Researcher: The target is MepB protein from Paenimyroides: MTNDFQQIQLELSQLTDKNITNFATDAECLEYSGCSFKLDDLKVKFRQAKVTPKKVGLFVTLWQRNNENKTEPLSVNDPFDFYIIAAQQEDHFGFFIFSKDILSEKNILINSKKEGKRGFRVYPDWTETENNQATKTKAWQTNYFINCSQNNHIISEKLNNLLNKS

The starting minibinder is: QEEDEDELEELLNELFAALLQGDEEKAEDVIERLFKAARSKEYYYRFFDILMDRFDGDEAIPEMVIFLFFEALDDYDEEEEEEEEEEQ

Co-folded model of the target and the binder:
């Protein structure tokens, strides 16, 4: 598990031409490769999404403990810039690069209108969705998805554009 | 409501026993049965709160349990959103 994560970090560093510092594992999310780090000055939370057998797409968790030691979603006030999610299925591999702003807009973070989510489903570009809700979700998520089977130049250009939109 | 509490307690006992034995397949089965029995989001919150209370600060809830619970909760939220859209 740790070896796969180190390879993903190296790929991010090479593709962005940014340095990874301040690495810390998330003790309560080790099985899903949970960690945080900085890409230069950008604060990143990282997770590896999991394939689930009964539904298309992958599932990822994003949660914390509150003062009462209960779980809660993250909020716009939490100190991070991006949530990066690795997705791997068979020979397919890619990353979602979600900014705090898009996560709030889509009500994944706690905001003034919604309670947020502790986990959500992601749909890489290679996933064929079969219902209206999943198709709508995939449509916006693919704007933030990088398929690593593409040319490295294309990958680097899109990745840097996404990281500069924060 | 009293019947729901008895069912919840039985499911919690089954889940706790499975976790003590390291039986991931049984733990998954119990969570699926909870999802099928669920009537409201509040039922899921009560289940998870009771589970959290059974693990003290020196023990960690198995990550797999947290994942499965949050996946089921997300499925419940998806169903409510679809119903609201159809009513509008």

Where does it sit?

Modeller: Mainly, its fourth helix lies across the target's F59, T61 and W63, a largely nonpolar patch ringed by lysines and arginines. All structures and binding outcomes here are computed, not measured.

Researcher: The first trial pairs E32W with E63M. Binder E32 forms a salt bridge with target K54, and E63 hydrogen-bonds to the target's backbone at L30 and E31. What happens to affinity?

Modeller: It is predicted to fall, and no reliable pose emerges. Both mutations remove polar contacts, so either could be responsible.

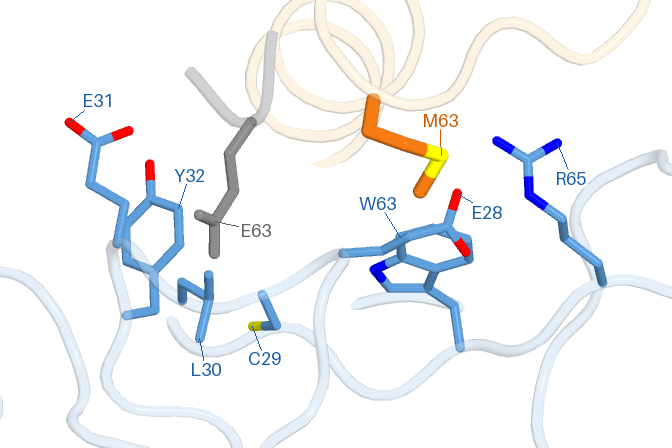
E63M, overlaid on the earlier pose near target L30 and E31, with the old side chain gray, the new orange and the target blue. Only one of the repeated predictions is pictured each time, with dashes for its possible hydrogen bonds; only those that persist from model to model count as bonds in the text.

Researcher: Binder D75 forms a salt bridge with target K55. Would I regret ordering D75E?

Modeller: Not really; predicted binding is about unchanged. The longer glutamate touches K55 without the bridge, suggesting that pairing matters little. The starting design remains the current lead.

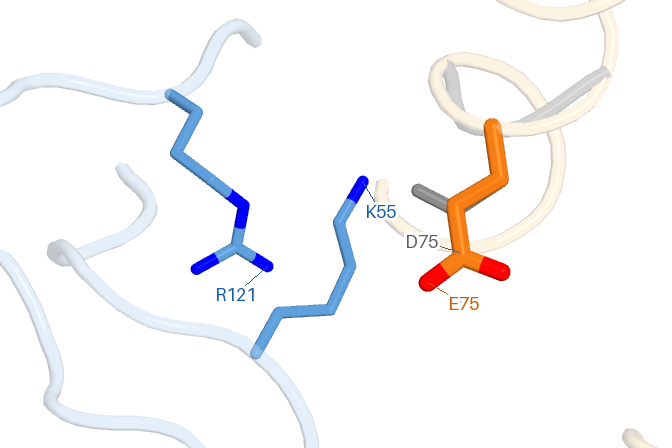
D75E with target K55 and R121.

Researcher: Binder E71 touches target T52 and F59 and pairs with R121, while E85 grazes target Q133 and K136. Does E71D with E85K bind more firmly?

Modeller: No, far less firmly in the prediction, with no trustworthy pose. Aspartate may fall short of R121, or the lysine may repel K136.

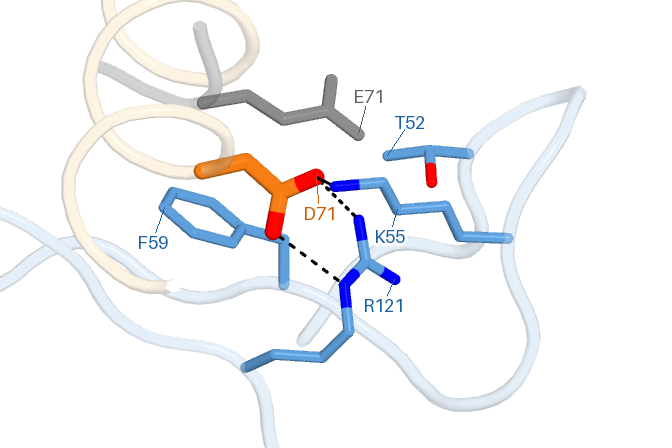
E71D with target T52, K55, F59 and R121.

Researcher: Binder E32 pairs with target K54, and F48 rests on target T71. What do E32D and F48M do to the interaction?

Modeller: They are predicted to tighten it, giving a new lead. D32 makes no steady contact here and M48 keeps T71, while binder M52 gains target R65, N69 and T71. Flexible methionine may let the third helix settle closer, though neither mutation is isolated.

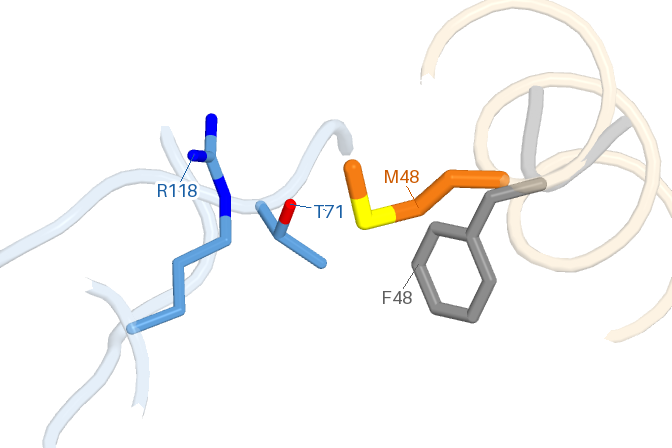
F48M with target T71 and R118.

Researcher: Binder F67 lies against target Y32, K50, F59 and T61. What is the net effect of F67M?

Modeller: A predicted loss. Methionine keeps only F59, so the broad ring probably fills this hollow better.

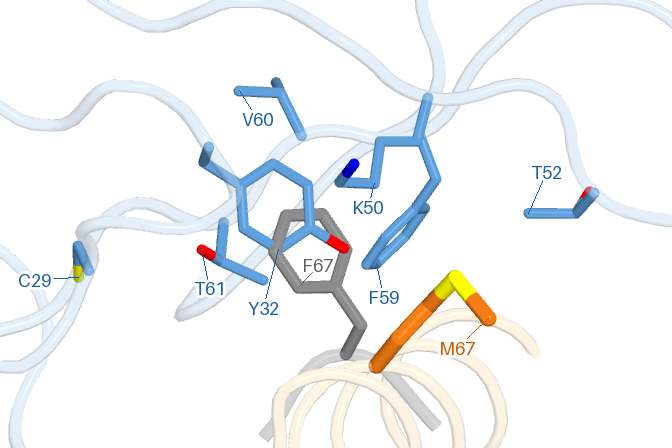
F67M with target residues including Y32, K50, F59 and T61.

Researcher: Binder D74 touches target F59 and pairs with K117. Is D74Y favourable?

Modeller: Yes, by prediction, and it becomes the current lead. Tyrosine lies against target F59, K117, F120 and R121, while binder D75 and E78 pair with R121 and K117 respectively. The ring probably buries more surface while neighbours satisfy the charges.

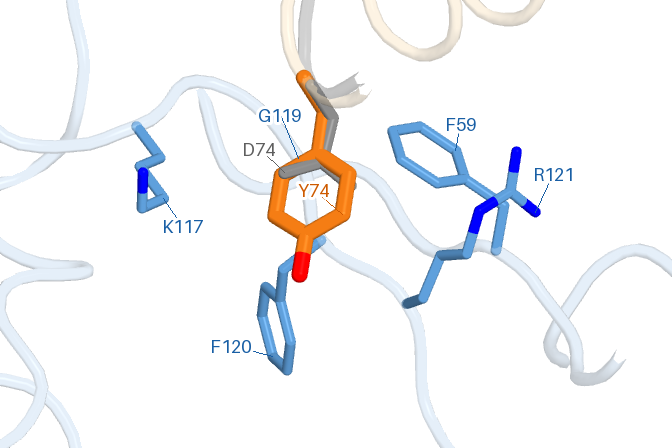
D74Y with target F59, K117, G119, F120 and R121.

Researcher: Binder E28 pairs with target K54, while E78 pairs with target K117 and hydrogen-bonds to Q133. How do E28Y and E78M affect affinity?

Modeller: They raise predicted affinity, and both are kept. Y28 rests on target P53 and K54, and M78 on K117 and Q133. Covering the lysines' hydrocarbon stems may outweigh exposed salt bridges, but the two contributions cannot be separated.

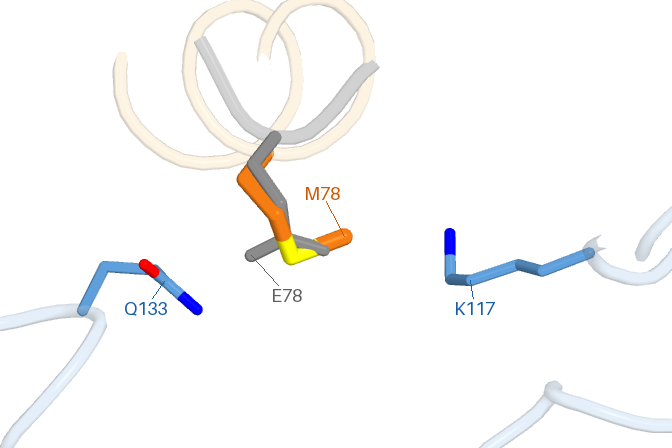
E78M with target K117 and Q133.

Researcher: Binder E24 forms a salt bridge with target K50. Is E24R an order I'd regret?

Modeller: Probably; predicted binding worsens. Arginine finds no steady partner, plausibly because it brings positive charge toward a lysine.

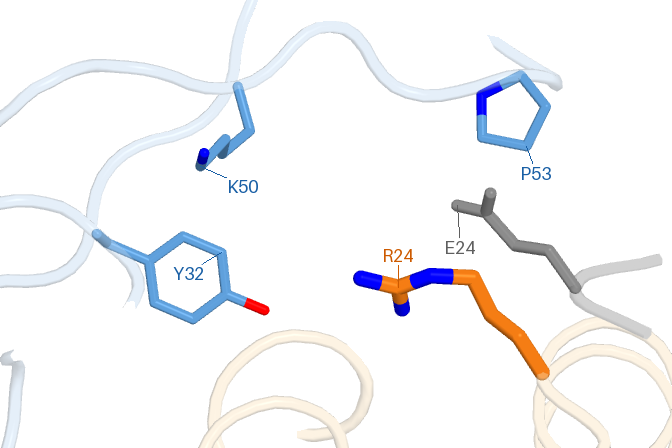
E24R with target Y32, K50 and P53.

Researcher: Binder D49 pairs with target K70, and F70 contacts target F59, T61, W63, T71 and R118. Do D49E and F70Y give a firmer hold than the current lead?

Modeller: No, a weaker predicted hold. E49 keeps the bridge. Y70 hydrogen-bonds to T71 and R118 but leaves T61 and W63. The hydroxyl may pull the ring off the nonpolar patch, though D49E could contribute.

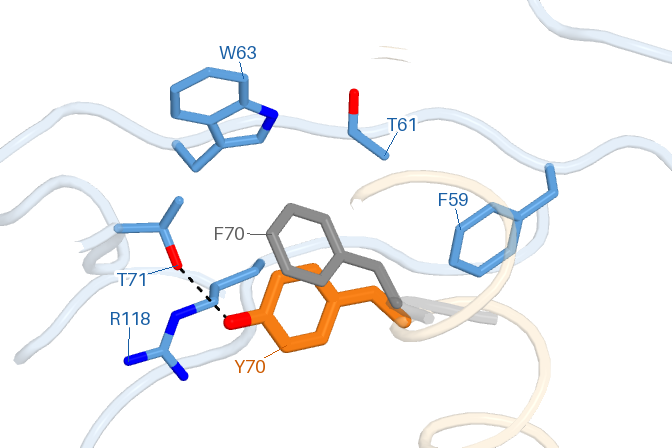
F70Y with target F59, T61, W63, T71 and R118.

Researcher: Binder D29 brushes target K54, and M52 nestles against target W63, R65 and T71. What do D29E and M52R do?

Modeller: They loosen the modelled interaction. E29 has no lasting contact, and R52 gives up methionine's packing and lies near target K70. Lost burial and repulsion are plausible causes, although M52R is not isolated.

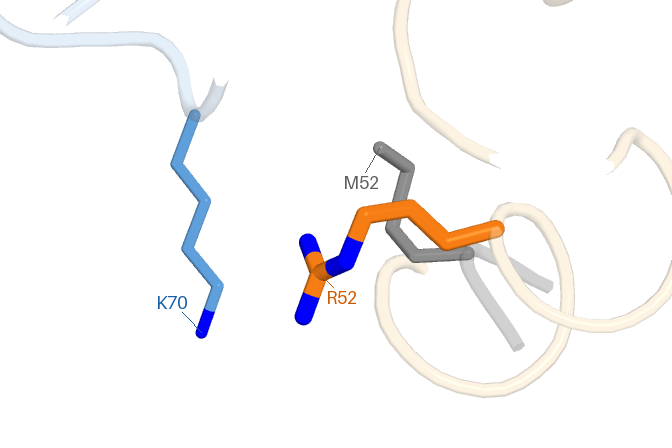
M52R near target K70, with the old binder overlaid on the new pose.

Researcher: Binder F70 still sits on target F59, T61, W63, T71 and R118. What is the net effect of F70I?

Modeller: A predicted gain, making this the current lead. Isoleucine keeps all but T71, and binder D58 and A60 now reach target A27 and E31 respectively. A compact nonpolar side chain may let the binder seat more closely.

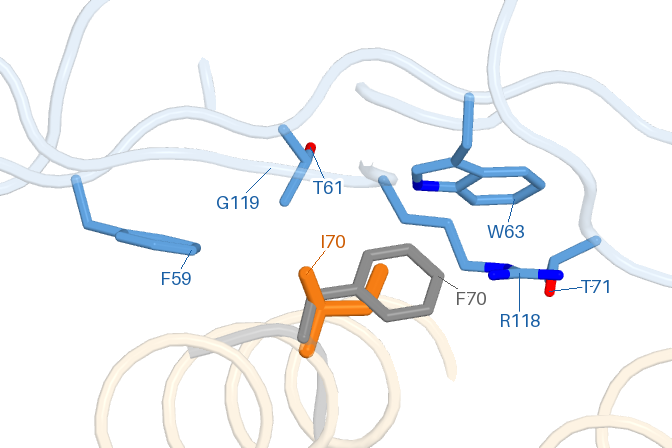
F70I with target F59, T61, W63, T71, R118 and G119.

Researcher: Binder E63 lies along the target's loop from E28 to Y32, bonding to its backbone despite the like charge of E31. Is E63L favourable?

Modeller: No, it is predicted to be strongly unfavourable, with no dependable pose. Like methionine earlier, leucine cannot make those hydrogen bonds, which probably anchor the helix.

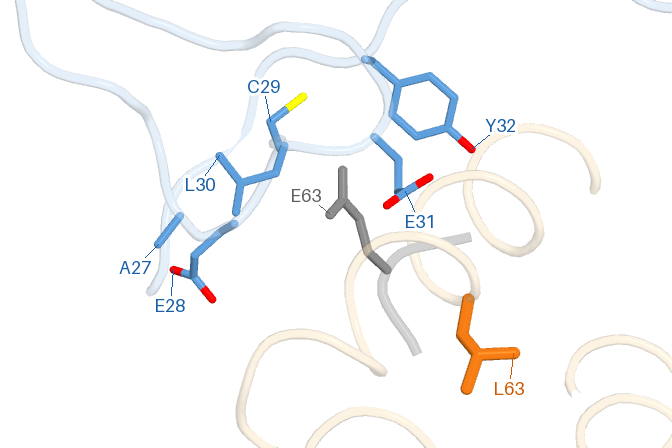
E63L, overlaid on the earlier pose beside the target's loop from A27 to Y32.

Researcher: Binder Y45 leans on target R118. What does Y45F do to affinity?

Modeller: It lowers predicted affinity sharply. Phenylalanine still touches R118, while binder contacts with target K54 and K70 are lost elsewhere. The contacts don't explain why the hydroxyl matters so much.

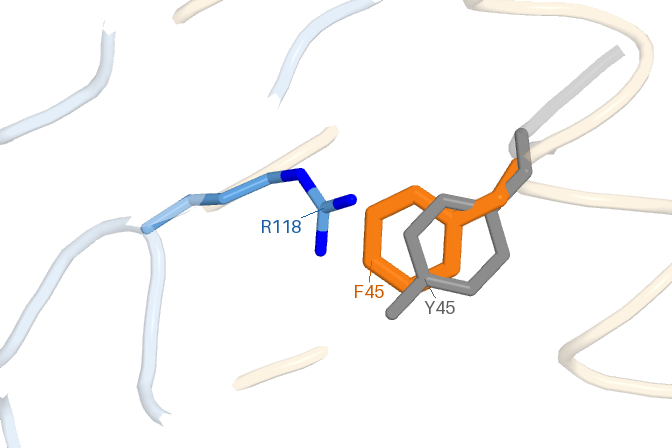
Y45F with target R118.

Researcher: Binder I66 touches target W63, and F67 covers target Y32, K50, F59 and T61. Would I regret I66T with F67M?

Modeller: Very likely; predicted binding is far worse. T66 still meets W63, but M67 loses F59 and T61. F67M already hurts alone, and threonine's smaller nonpolar surface may add to that.

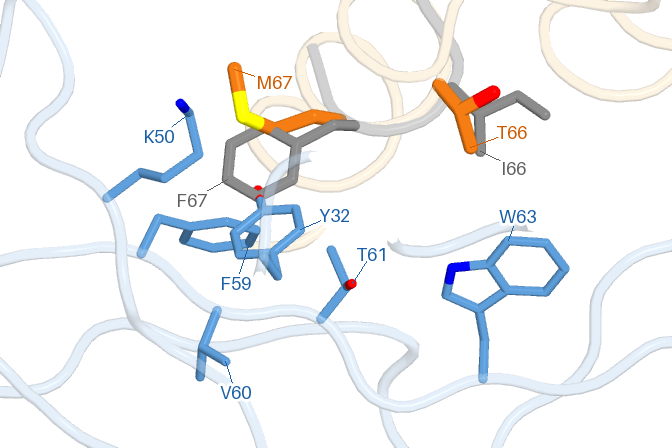
I66T and F67M with target Y32, K50, F59, V60, T61 and W63.

Researcher: Binder E71 touches target F59, hydrogen-bonds to T52 and pairs with R121. Does E71F bind more firmly?

Modeller: No, much less firmly in the model. The ring touches T52 and F59 but makes neither polar bond. Taken with the aspartate variant, this suggests both charge and reach matter.

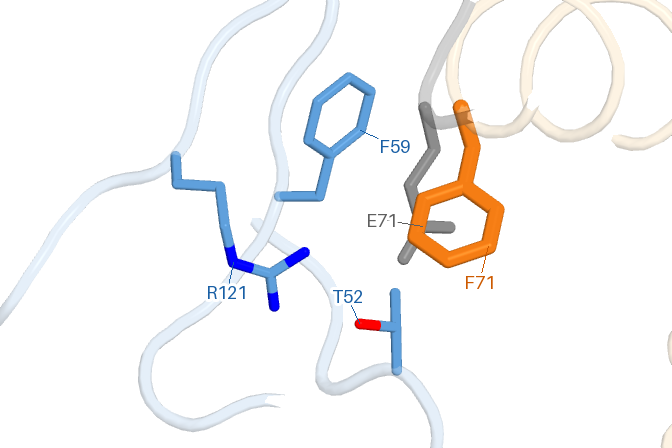
E71F with target T52, F59 and R121.

Researcher: Binder I66 rests on target W63, while E81 has no steady contact. What do I66T and E81L do to the interaction?

Modeller: They are predicted to loosen it. T66 keeps W63 and L81 reaches target Q133, but binder M52 loses target R65. Polar threonine may suit the tryptophan poorly, though it is never tried alone.

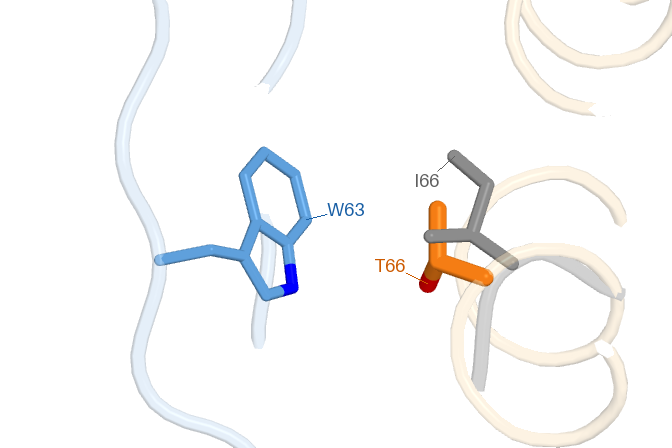
I66T with target W63.

Researcher: In the current lead, binder D32 forms a salt bridge with target K54. What is the net effect of D32S?

Modeller: A predicted loss. Serine makes no lasting contact. Binder E25 picks up K54, apparently without making up for the missing acid.

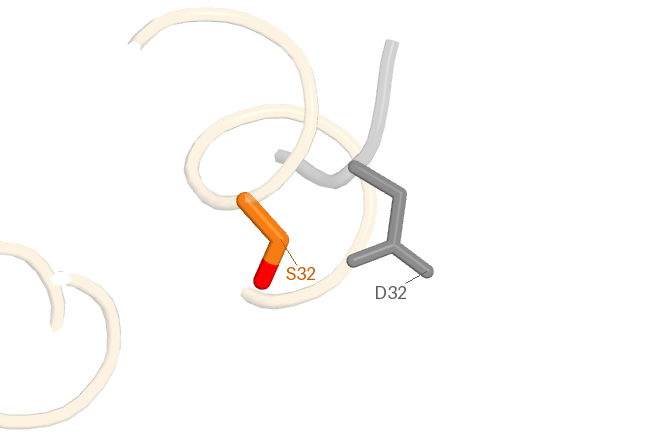
D32S, with the old binder overlaid on the new pose and no target residue close enough to show.

Researcher: Which design comes out best?

Modeller: The one carrying E28Y, E32D, F48M, F70I, D74Y and E78M. It is predicted to bind far better than the start, with a confident interface: QEEDEDELEELLNELFAALLQGDEEKAYDVIDRLFKAARSKEYYYRFMDILMDRFDGDEAIPEMVIFLFIEALYDYDMEEEEEEEEEQ

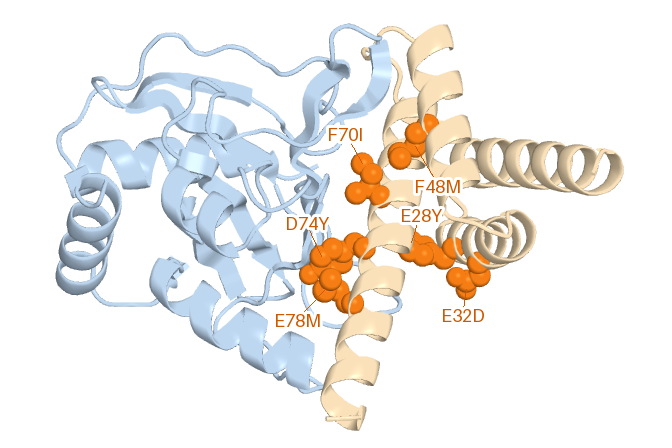
The final complex, target pale blue and binder pale orange, with changed side chains as orange spheres.

Researcher: What does this target want from a binder?

Modeller: The predictions favour nonpolar cover for the target's F59, T61 and W63: aromatic F67, compact I70 and probably I66 and M52, with Y74 extending toward target F120 and R121. Binder E63 should keep its hydrogen bonds to the target's loop backbone, and E71 its reach to target T52 and R121.

Around the rim, they favour acids at binder 24 and 32, facing target K50 and K54, and tyrosine at 45. Y28, M48 and M78 are supported only as parts of paired mutations, and binder 75 accepts either acid. They argue against positive charges near the target's lysines, methionine in place of F67, and hydrophobic replacements for E63 or E71.